# Stepwise changes to an antibody Fv against an HMA domain-containing protein

Target, an HMA domain-containing protein from Actinomycetes: MAENIDRTTVLKVSGLTCSNCVRHVSEELEEVEGVKNVSVILNKGGVSDVMVVSDVHLDDQALADAVDEAGNYTLEAIERDE

Starting Fv, numbered sequentially along each chain: VH: QVQLQESGPGLVKPSETLSLTCTVSGGSGSISSYPWGWIRQPPGKGLEWIGSISDSGTTYYNPSLKSRVTISVDTSKNQFSLKMNSMTAADTAVYYCARGLELIVFSLPNFNSAVFIYWGQGTLVTVSS VL: QSALTQPPSVSGAPGQRVAISCTGSSAINIGESGVHWYQQLPRTAPKLLIYGNIIRFSGVPDRFSGSQSGTSASLVITGLQPEDEADYFCQSYDTDAKANVFGTGTKVTVL

All structures and binding effects here were computed, and none has been tested by experiment.

## VL p.Glu32Phe and p.Tyr51Leu

VL Glu32 made a backbone hydrogen bond to target Asn37, while VL Tyr51 lay against target Ile41 and Asp49, hydrogen-bonding to the latter. With both replaced, the predicted verdict for binding was impairment. Phe32 kept the backbone bond, but Leu51 reached only Ile41. Losing the Asp49 contact may have contributed.

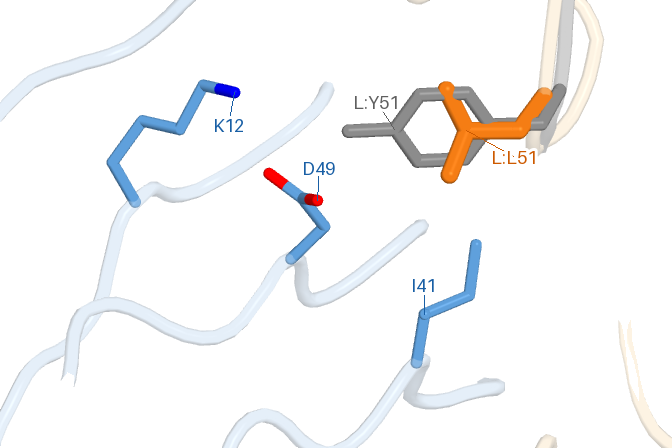
VL p.Tyr51Leu with target Ile41 and Asp49, showing the old side chain in gray, the new in orange and target residues in blue. Each close-up shows one of several predicted models, with close polar atoms joined by dashes; the discussion ignores those that don't recur across predictions.

## VH p.Leu103Arg with VL p.Glu32Ser and p.Ile55Arg

VH Leu103 rested on target Ile41, VL Glu32 bonded to target Asn37, and VL Ile55 touched target Val10, Asp49 and Met51. Regarding the target, this candidate was a far worse predicted binder than the template. Its position on the target could not be modeled reliably. Putting charged arginines against largely nonpolar patches was a plausible cause.

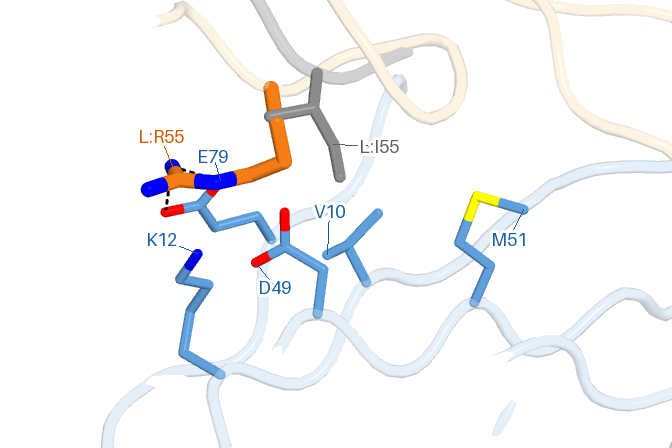
VL p.Ile55Arg with target Val10, Asp49 and Met51.

## VH p.Phe106Glu and p.Ser107Arg

In CDR-H3, Phe106 lay along target helix residues Ser26, Glu27 and Glu30 and shared a backbone hydrogen bond with target Val38. VH Ser107 grazed target Asn37. Next to the template, this candidate was predicted to bind better.

Glu106 contacted target Arg23 and Ser26, giving up the Val38 bond, and Arg107 hydrogen-bonded to Asn37. An acidic side chain probably suited the positive Arg23, although no salt bridge was seen. This candidate became the template.

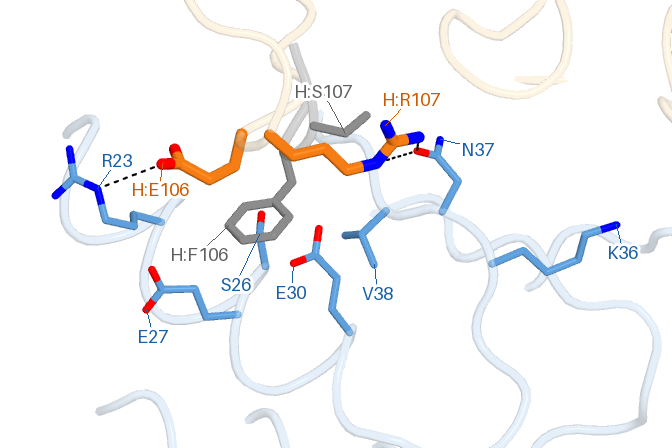
VH p.Phe106Glu and p.Ser107Arg with target Arg23, Ser26 and Asn37.

## VH p.Leu103Ile and p.Arg107Leu with VL p.Tyr51His

VH Leu103 and VL Tyr51 both touched target Ile41. Tyr51 also hydrogen-bonded to target Asp49, and VH Arg107 to target Asn37. With these changes introduced, the computed verdict was impairment.

Ile103 only brushed Ile41, both hydrogen bonds disappeared, and Leu107 met target Glu30. VH Glu106 also sat near Glu30, so repulsion may have compounded the looser fit.

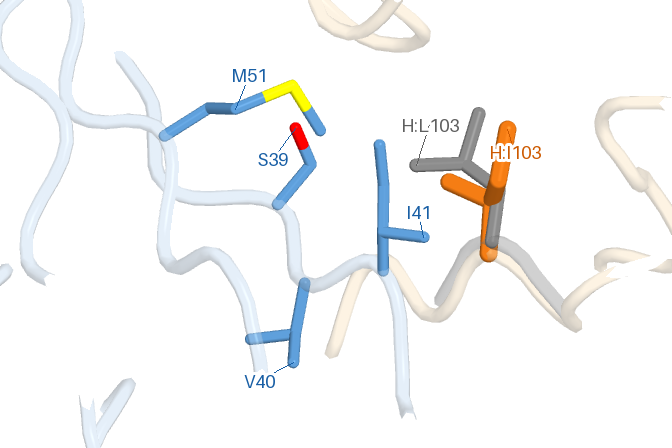
VH p.Leu103Ile with target Val40 and Ile41.

## VH p.Leu101Trp with VL p.Gly31Tyr and p.Tyr51Asn

VH Leu101 and VL Tyr51 rested on target Ile41, with Tyr51 also bonded to target Asp49. The VL Gly31 backbone bonded to target Asn37. This candidate was a worse modeled binder of the target than the template.

Those contacts survived, while Trp101 added target Asn43 and Tyr31 added target Lys36 and Val53. Apart from VL Ser69 slipping off target Asp6, little in the contacts explained the decline.

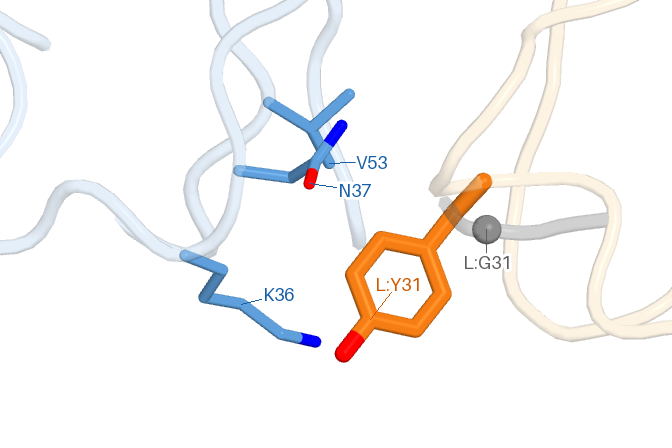
VL p.Gly31Tyr with target Lys36, Asn37 and Val53.

## VL p.Gly31His, p.Ile54Ser and p.Ile55Arg

VL Gly31 bonded to target Asn37. In CDR-L2, Ile54 covered target Thr8, Val10, Arg80 and Asp81, and Ile55 covered target Val10, Asp49 and Met51. Beside the template, this candidate was predicted to bind far worse.

His31 and Ser54 made only faint contact, and VL Asn53 lost target Thr8. Arg55 formed a salt bridge with target Glu79 but approached the positive target Lys12. The bridge apparently could not repay the lost packing.

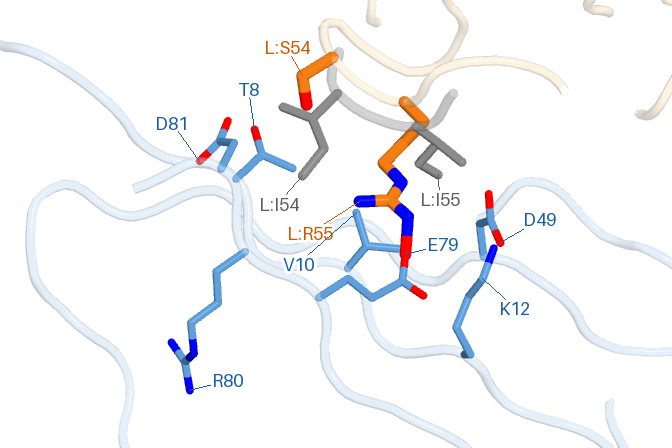
VL p.Ile55Arg and p.Ile54Ser with target Val10, Lys12 and Glu79.

## VH p.Tyr34Gln with VL p.Gly31Pro

VH Tyr34 had no lasting target contact, and VL Gly31 bonded to target Asn37 through its backbone. Once both were changed, the predicted verdict was impairment. Gln34 stayed clear of the target and Pro31 kept the bond, so the contacts offered no explanation. Proline may have constrained a loop that needed glycine's flexibility.

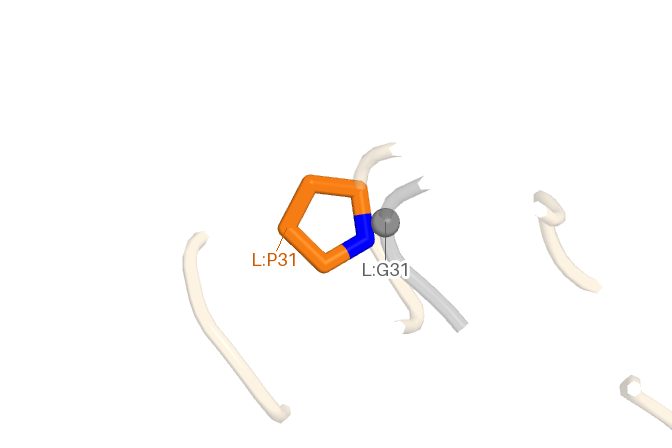
VL p.Gly31Pro, with no target residue near enough to draw.

## VL p.Glu32Tyr and p.Ile55Phe

The VL Glu32 backbone bonded to target Asn37, and VL Ile55 sat against target Val10, Asp49 and Met51. Regarding the target, this candidate was a far worse computed binder than the template.

Tyr32 lost steady contact, VL Gly31 lost its own Asn37 bond, and Phe55 retained only Val10. The rings may have been too bulky for the light chain to seat closely.

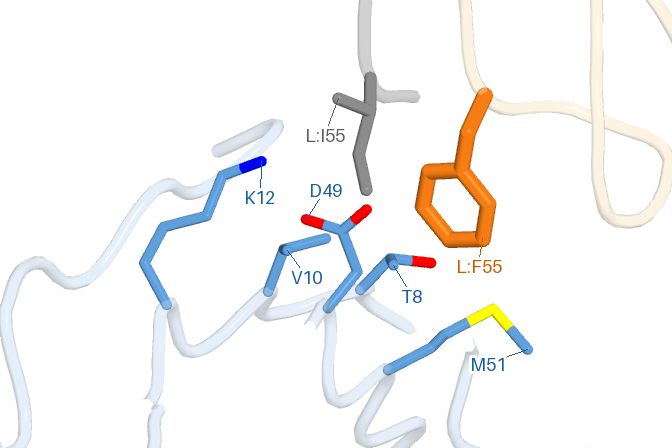
VL p.Ile55Phe with target Val10, Asp49 and Met51.

## VH p.Leu103Phe and p.Glu106Leu

VH Leu103 touched target Ile41, and VH Glu106 touched target Arg23 and Ser26. Next to the template, this candidate was expected to bind worse. Phe103 spread across target Ser39, Ile41 and Met51, while Leu106 exchanged Arg23 for target Glu27. Removing the negative charge beside Arg23 may have outweighed the broader nonpolar contact.

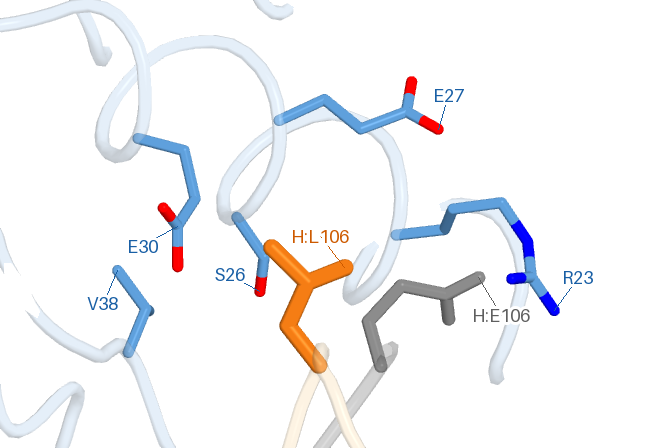
VH p.Glu106Leu with target Arg23, Ser26 and Glu27.

## VH p.Leu101Ile with VL p.His36Tyr

VH Leu101 lay on target Ile41, whereas VL His36 made no persistent contact. With the pair introduced, the modeled verdict was severe impairment.

Both new residues touched Ile41, but VH Leu103 lost it. The hydrogen bonds from VL Tyr51 to target Asp49 and VL Ser69 to target Asp6 also vanished. Crowding around Ile41 was one possible explanation.

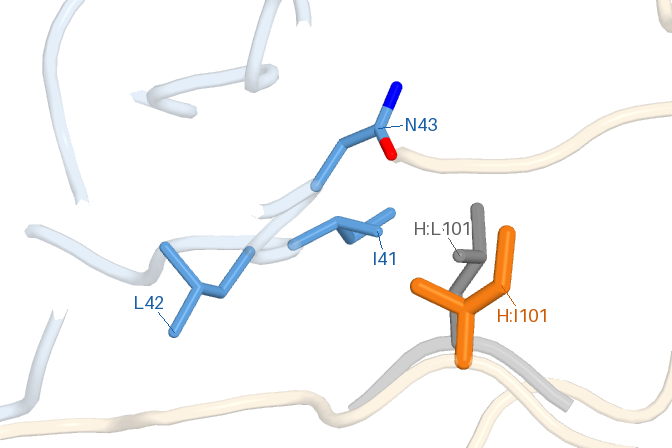
VH p.Leu101Ile with target Ile41, Leu42 and Asn43.

## VH p.Glu102Ala, p.Val105Thr and p.Arg107Leu

VH Glu102 paired backbones with target Leu42, VH Val105 rested on target Ser39, and VH Arg107 bonded to target Asn37. This candidate was a far worse predicted binder of the target than the template.

Ala102 and Thr105 preserved their contacts, but Leu107 made none reliably. VH Glu106 left target Arg23 and neared target Glu30, probably trading attraction for repulsion.

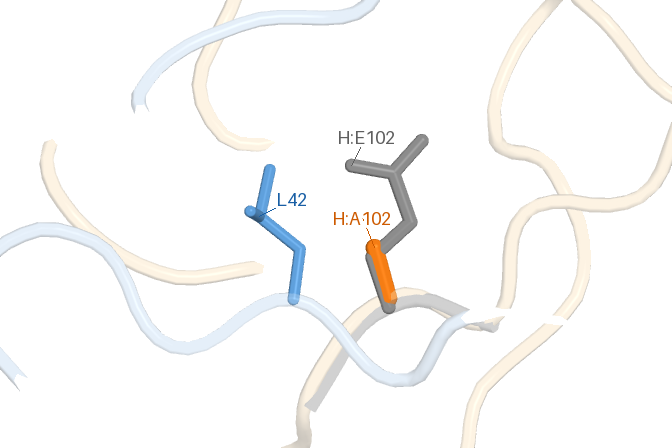
VH p.Glu102Ala with target Leu42.

## VH p.Leu101Glu, p.Val105Tyr and p.Glu106Gln

VH Leu101 contacted target Ile41, VH Val105 target Ser39, and VH Glu106 target Arg23 and Ser26. Compared with the template, this candidate was computed to bind far worse.

Glu101 scarcely reached Ile41, and VH Arg107 lost its bond to target Asn37. Tyr105 and Gln106 kept their partners. Charge had arrived at a nonpolar site and left the site beside Arg23, and either could have hurt.

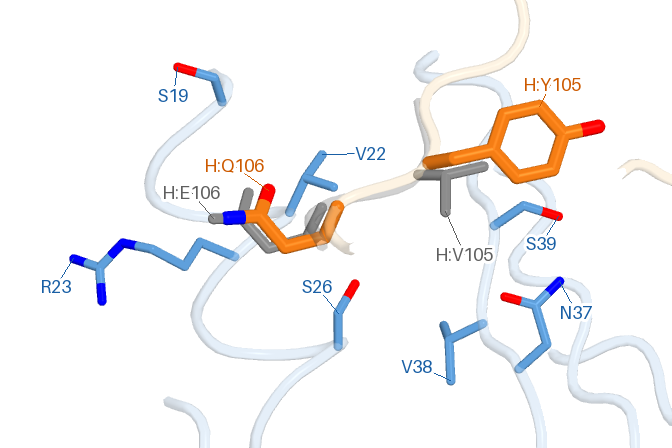
VH p.Glu106Gln and p.Val105Tyr with target Arg23, Ser26 and Ser39.

## VH p.Arg107Ser with VL p.Lys98Gly

VH Arg107 hydrogen-bonded to target Asn37, while VL Lys98 had no stable target contact. With these changes, the predicted verdict was essentially no change, and the template stayed.

Ser107 merely skimmed target Glu30 and Asn37, and Gly98 remained uninvolved. The arginine's bond therefore seemed dispensable. Unless Gly98 compensated, VH Glu106 had probably supplied most of the earlier gain.

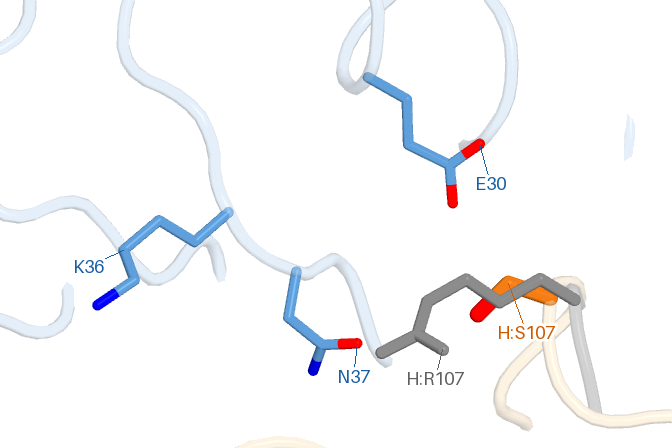
VH p.Arg107Ser with target Glu30 and Asn37.

## VH p.Leu101Phe and p.Glu106Asp

VH Leu101 sat on target Ile41, and VH Glu106 spanned target Arg23 and Ser26. Regarding the target, this candidate was a far worse modeled binder than the template.

Phe101 kept Ile41 and added target Asn43. The shorter Asp106 kept Arg23 but lost Ser26 and lay near the acidic target Glu27. This suggested that reach mattered alongside charge, although Phe101 may have shared the blame.

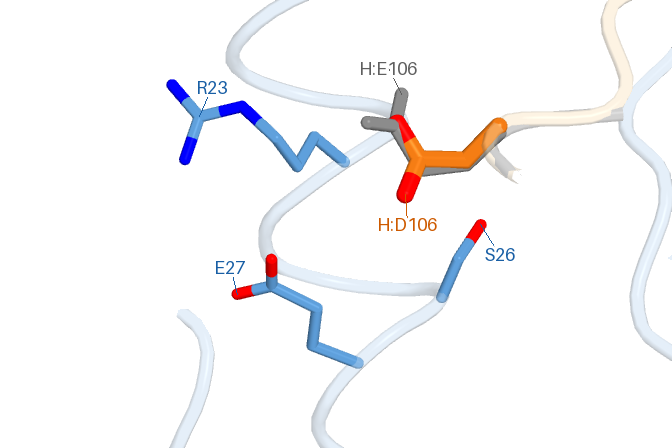
VH p.Glu106Asp with target Arg23, Ser26 and Glu27.

## VL p.Gly31Arg and p.Gly52Arg

VL Gly31 bonded to target Asn37, and VL Gly52 lightly touched target Thr8 and Met51. Next to the template, this candidate was predicted to bind far worse.

Arg31 formed a salt bridge with target Asp6, and Arg52 bonded to target Ser39 and lay against Met51. However, VL residues 31 and 32 and VH Arg107 all lost their Asn37 bonds, and VL Asn53 lost its Thr8 bond. Accommodating the long, charged side chains probably disrupted this network.

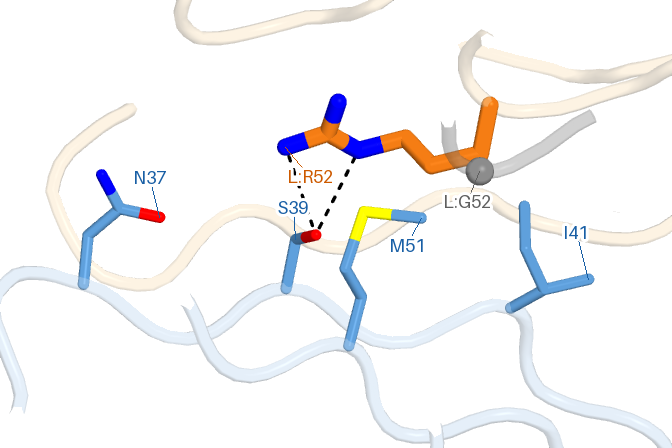
VL p.Gly52Arg with target Ser39 and Met51.

## VH p.Val105Ala and p.Arg107Tyr

VH Val105 rested on target Ser39, and VH Arg107 bonded to target Asn37. With both replaced, the computed verdict was severe impairment.

Ala105 hardly reached Ser39, and Tyr107 leaned on Asn37 without bonding. VL Glu32 lost its Asn37 bond, and VL Ser69 lost target Asp6. Since serine had been tolerated at 107, the ring's bulk or the smaller Ala105 seemed likelier causes than arginine's absence.

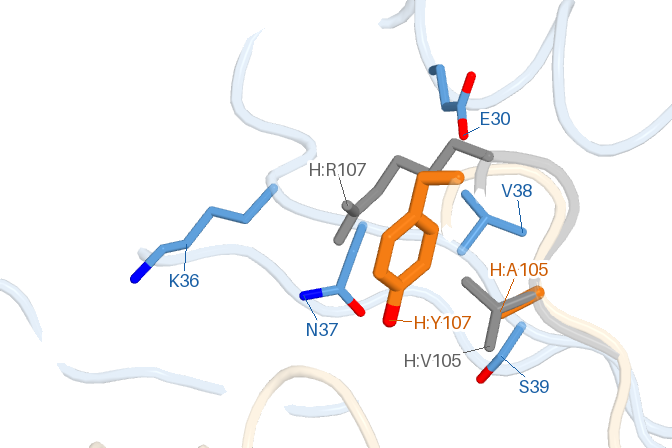
VH p.Arg107Tyr and p.Val105Ala with target Asn37 and Ser39.

## VH p.Asp55Gln with VL p.Gly52Leu and p.Ile55Val

VH Asp55 formed a salt bridge with target Lys44. VL Gly52 grazed target Thr8 and Met51, and VL Ile55 touched target Val10, Asp49 and Met51. This candidate was a better predicted binder of the target than the template, and replaced it.

Leu52 settled against target Ile41, Asp49 and Met51, while Val55 kept only Val10. VL Glu32 gained a backbone bond to target Ser39, and VH Glu106 reached target Val22. Gln55 gave up the salt bridge, VH Ile104 lost target Leu42, and VL Ser69 lost target Asp6. Leucine plausibly filled a largely nonpolar gap, with valine making room, but no change was tested alone.

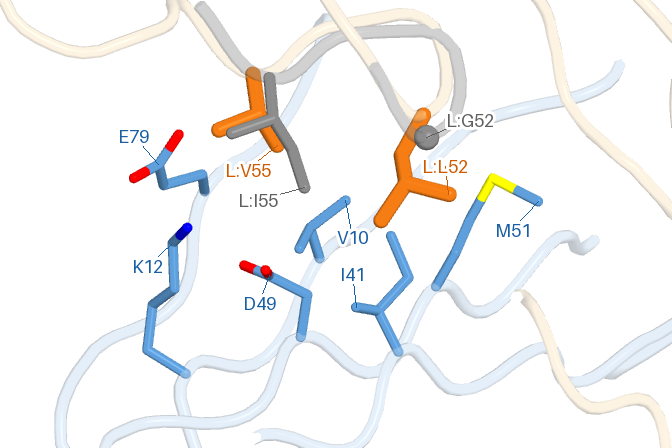
VL p.Ile55Val and p.Gly52Leu with target Val10, Ile41, Asp49 and Met51.

## The resulting Fv

The best design carried VH p.Asp55Gln, p.Phe106Glu and p.Ser107Arg with VL p.Gly52Leu and p.Ile55Val. It was predicted to bind far better than the starting Fv, with a confidently modeled interface.

Its sequence was: VH: QVQLQESGPGLVKPSETLSLTCTVSGGSGSISSYPWGWIRQPPGKGLEWIGSISQSGTTYYNPSLKSRVTISVDTSKNQFSLKMNSMTAADTAVYYCARGLELIVERLPNFNSAVFIYWGQGTLVTVSS VL: QSALTQPPSVSGAPGQRVAISCTGSSAINIGESGVHWYQQLPRTAPKLLIYLNIVRFSGVPDRFSGSQSGTSASLVITGLQPEDEADYFCQSYDTDAKANVFGTGTKVTVL

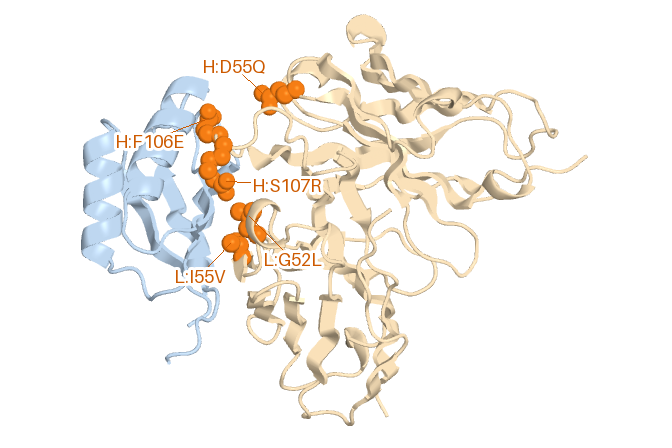
The final complex, with the target pale blue, the binder pale orange and side chains differing from the start as orange spheres.

## What the predictions favored

Because changes always came in groups, each positional preference was an inference. The predictions favored a snug nonpolar cluster around target Ile41: leucines at VH 101, VH 103 and VL 52, plus VL Tyr51, which also bonded to target Asp49. Target Val10 suited the compact aliphatic VL Ile54 and Val55.

Along the target strand, the favored design kept VH Val105 on Ser39, the VH Ile104 backbone bond to Val40, and backbone bonds from VL Gly31 and Glu32 to Asn37. At the target helix, glutamate at VH 106 seemed to offer the charge and length to meet Arg23 while avoiding Glu27 and Glu30. VH 107 accepted arginine or serine.

The predictions argued against charge at VH 101 or 103, against arginine at VL 52 or 55, against a ring at VL 55, and against replacing VL Gly31. They favored filling a nonpolar gap while preserving the surrounding hydrogen bonds over adding salt bridges or bulk at those bonds' expense.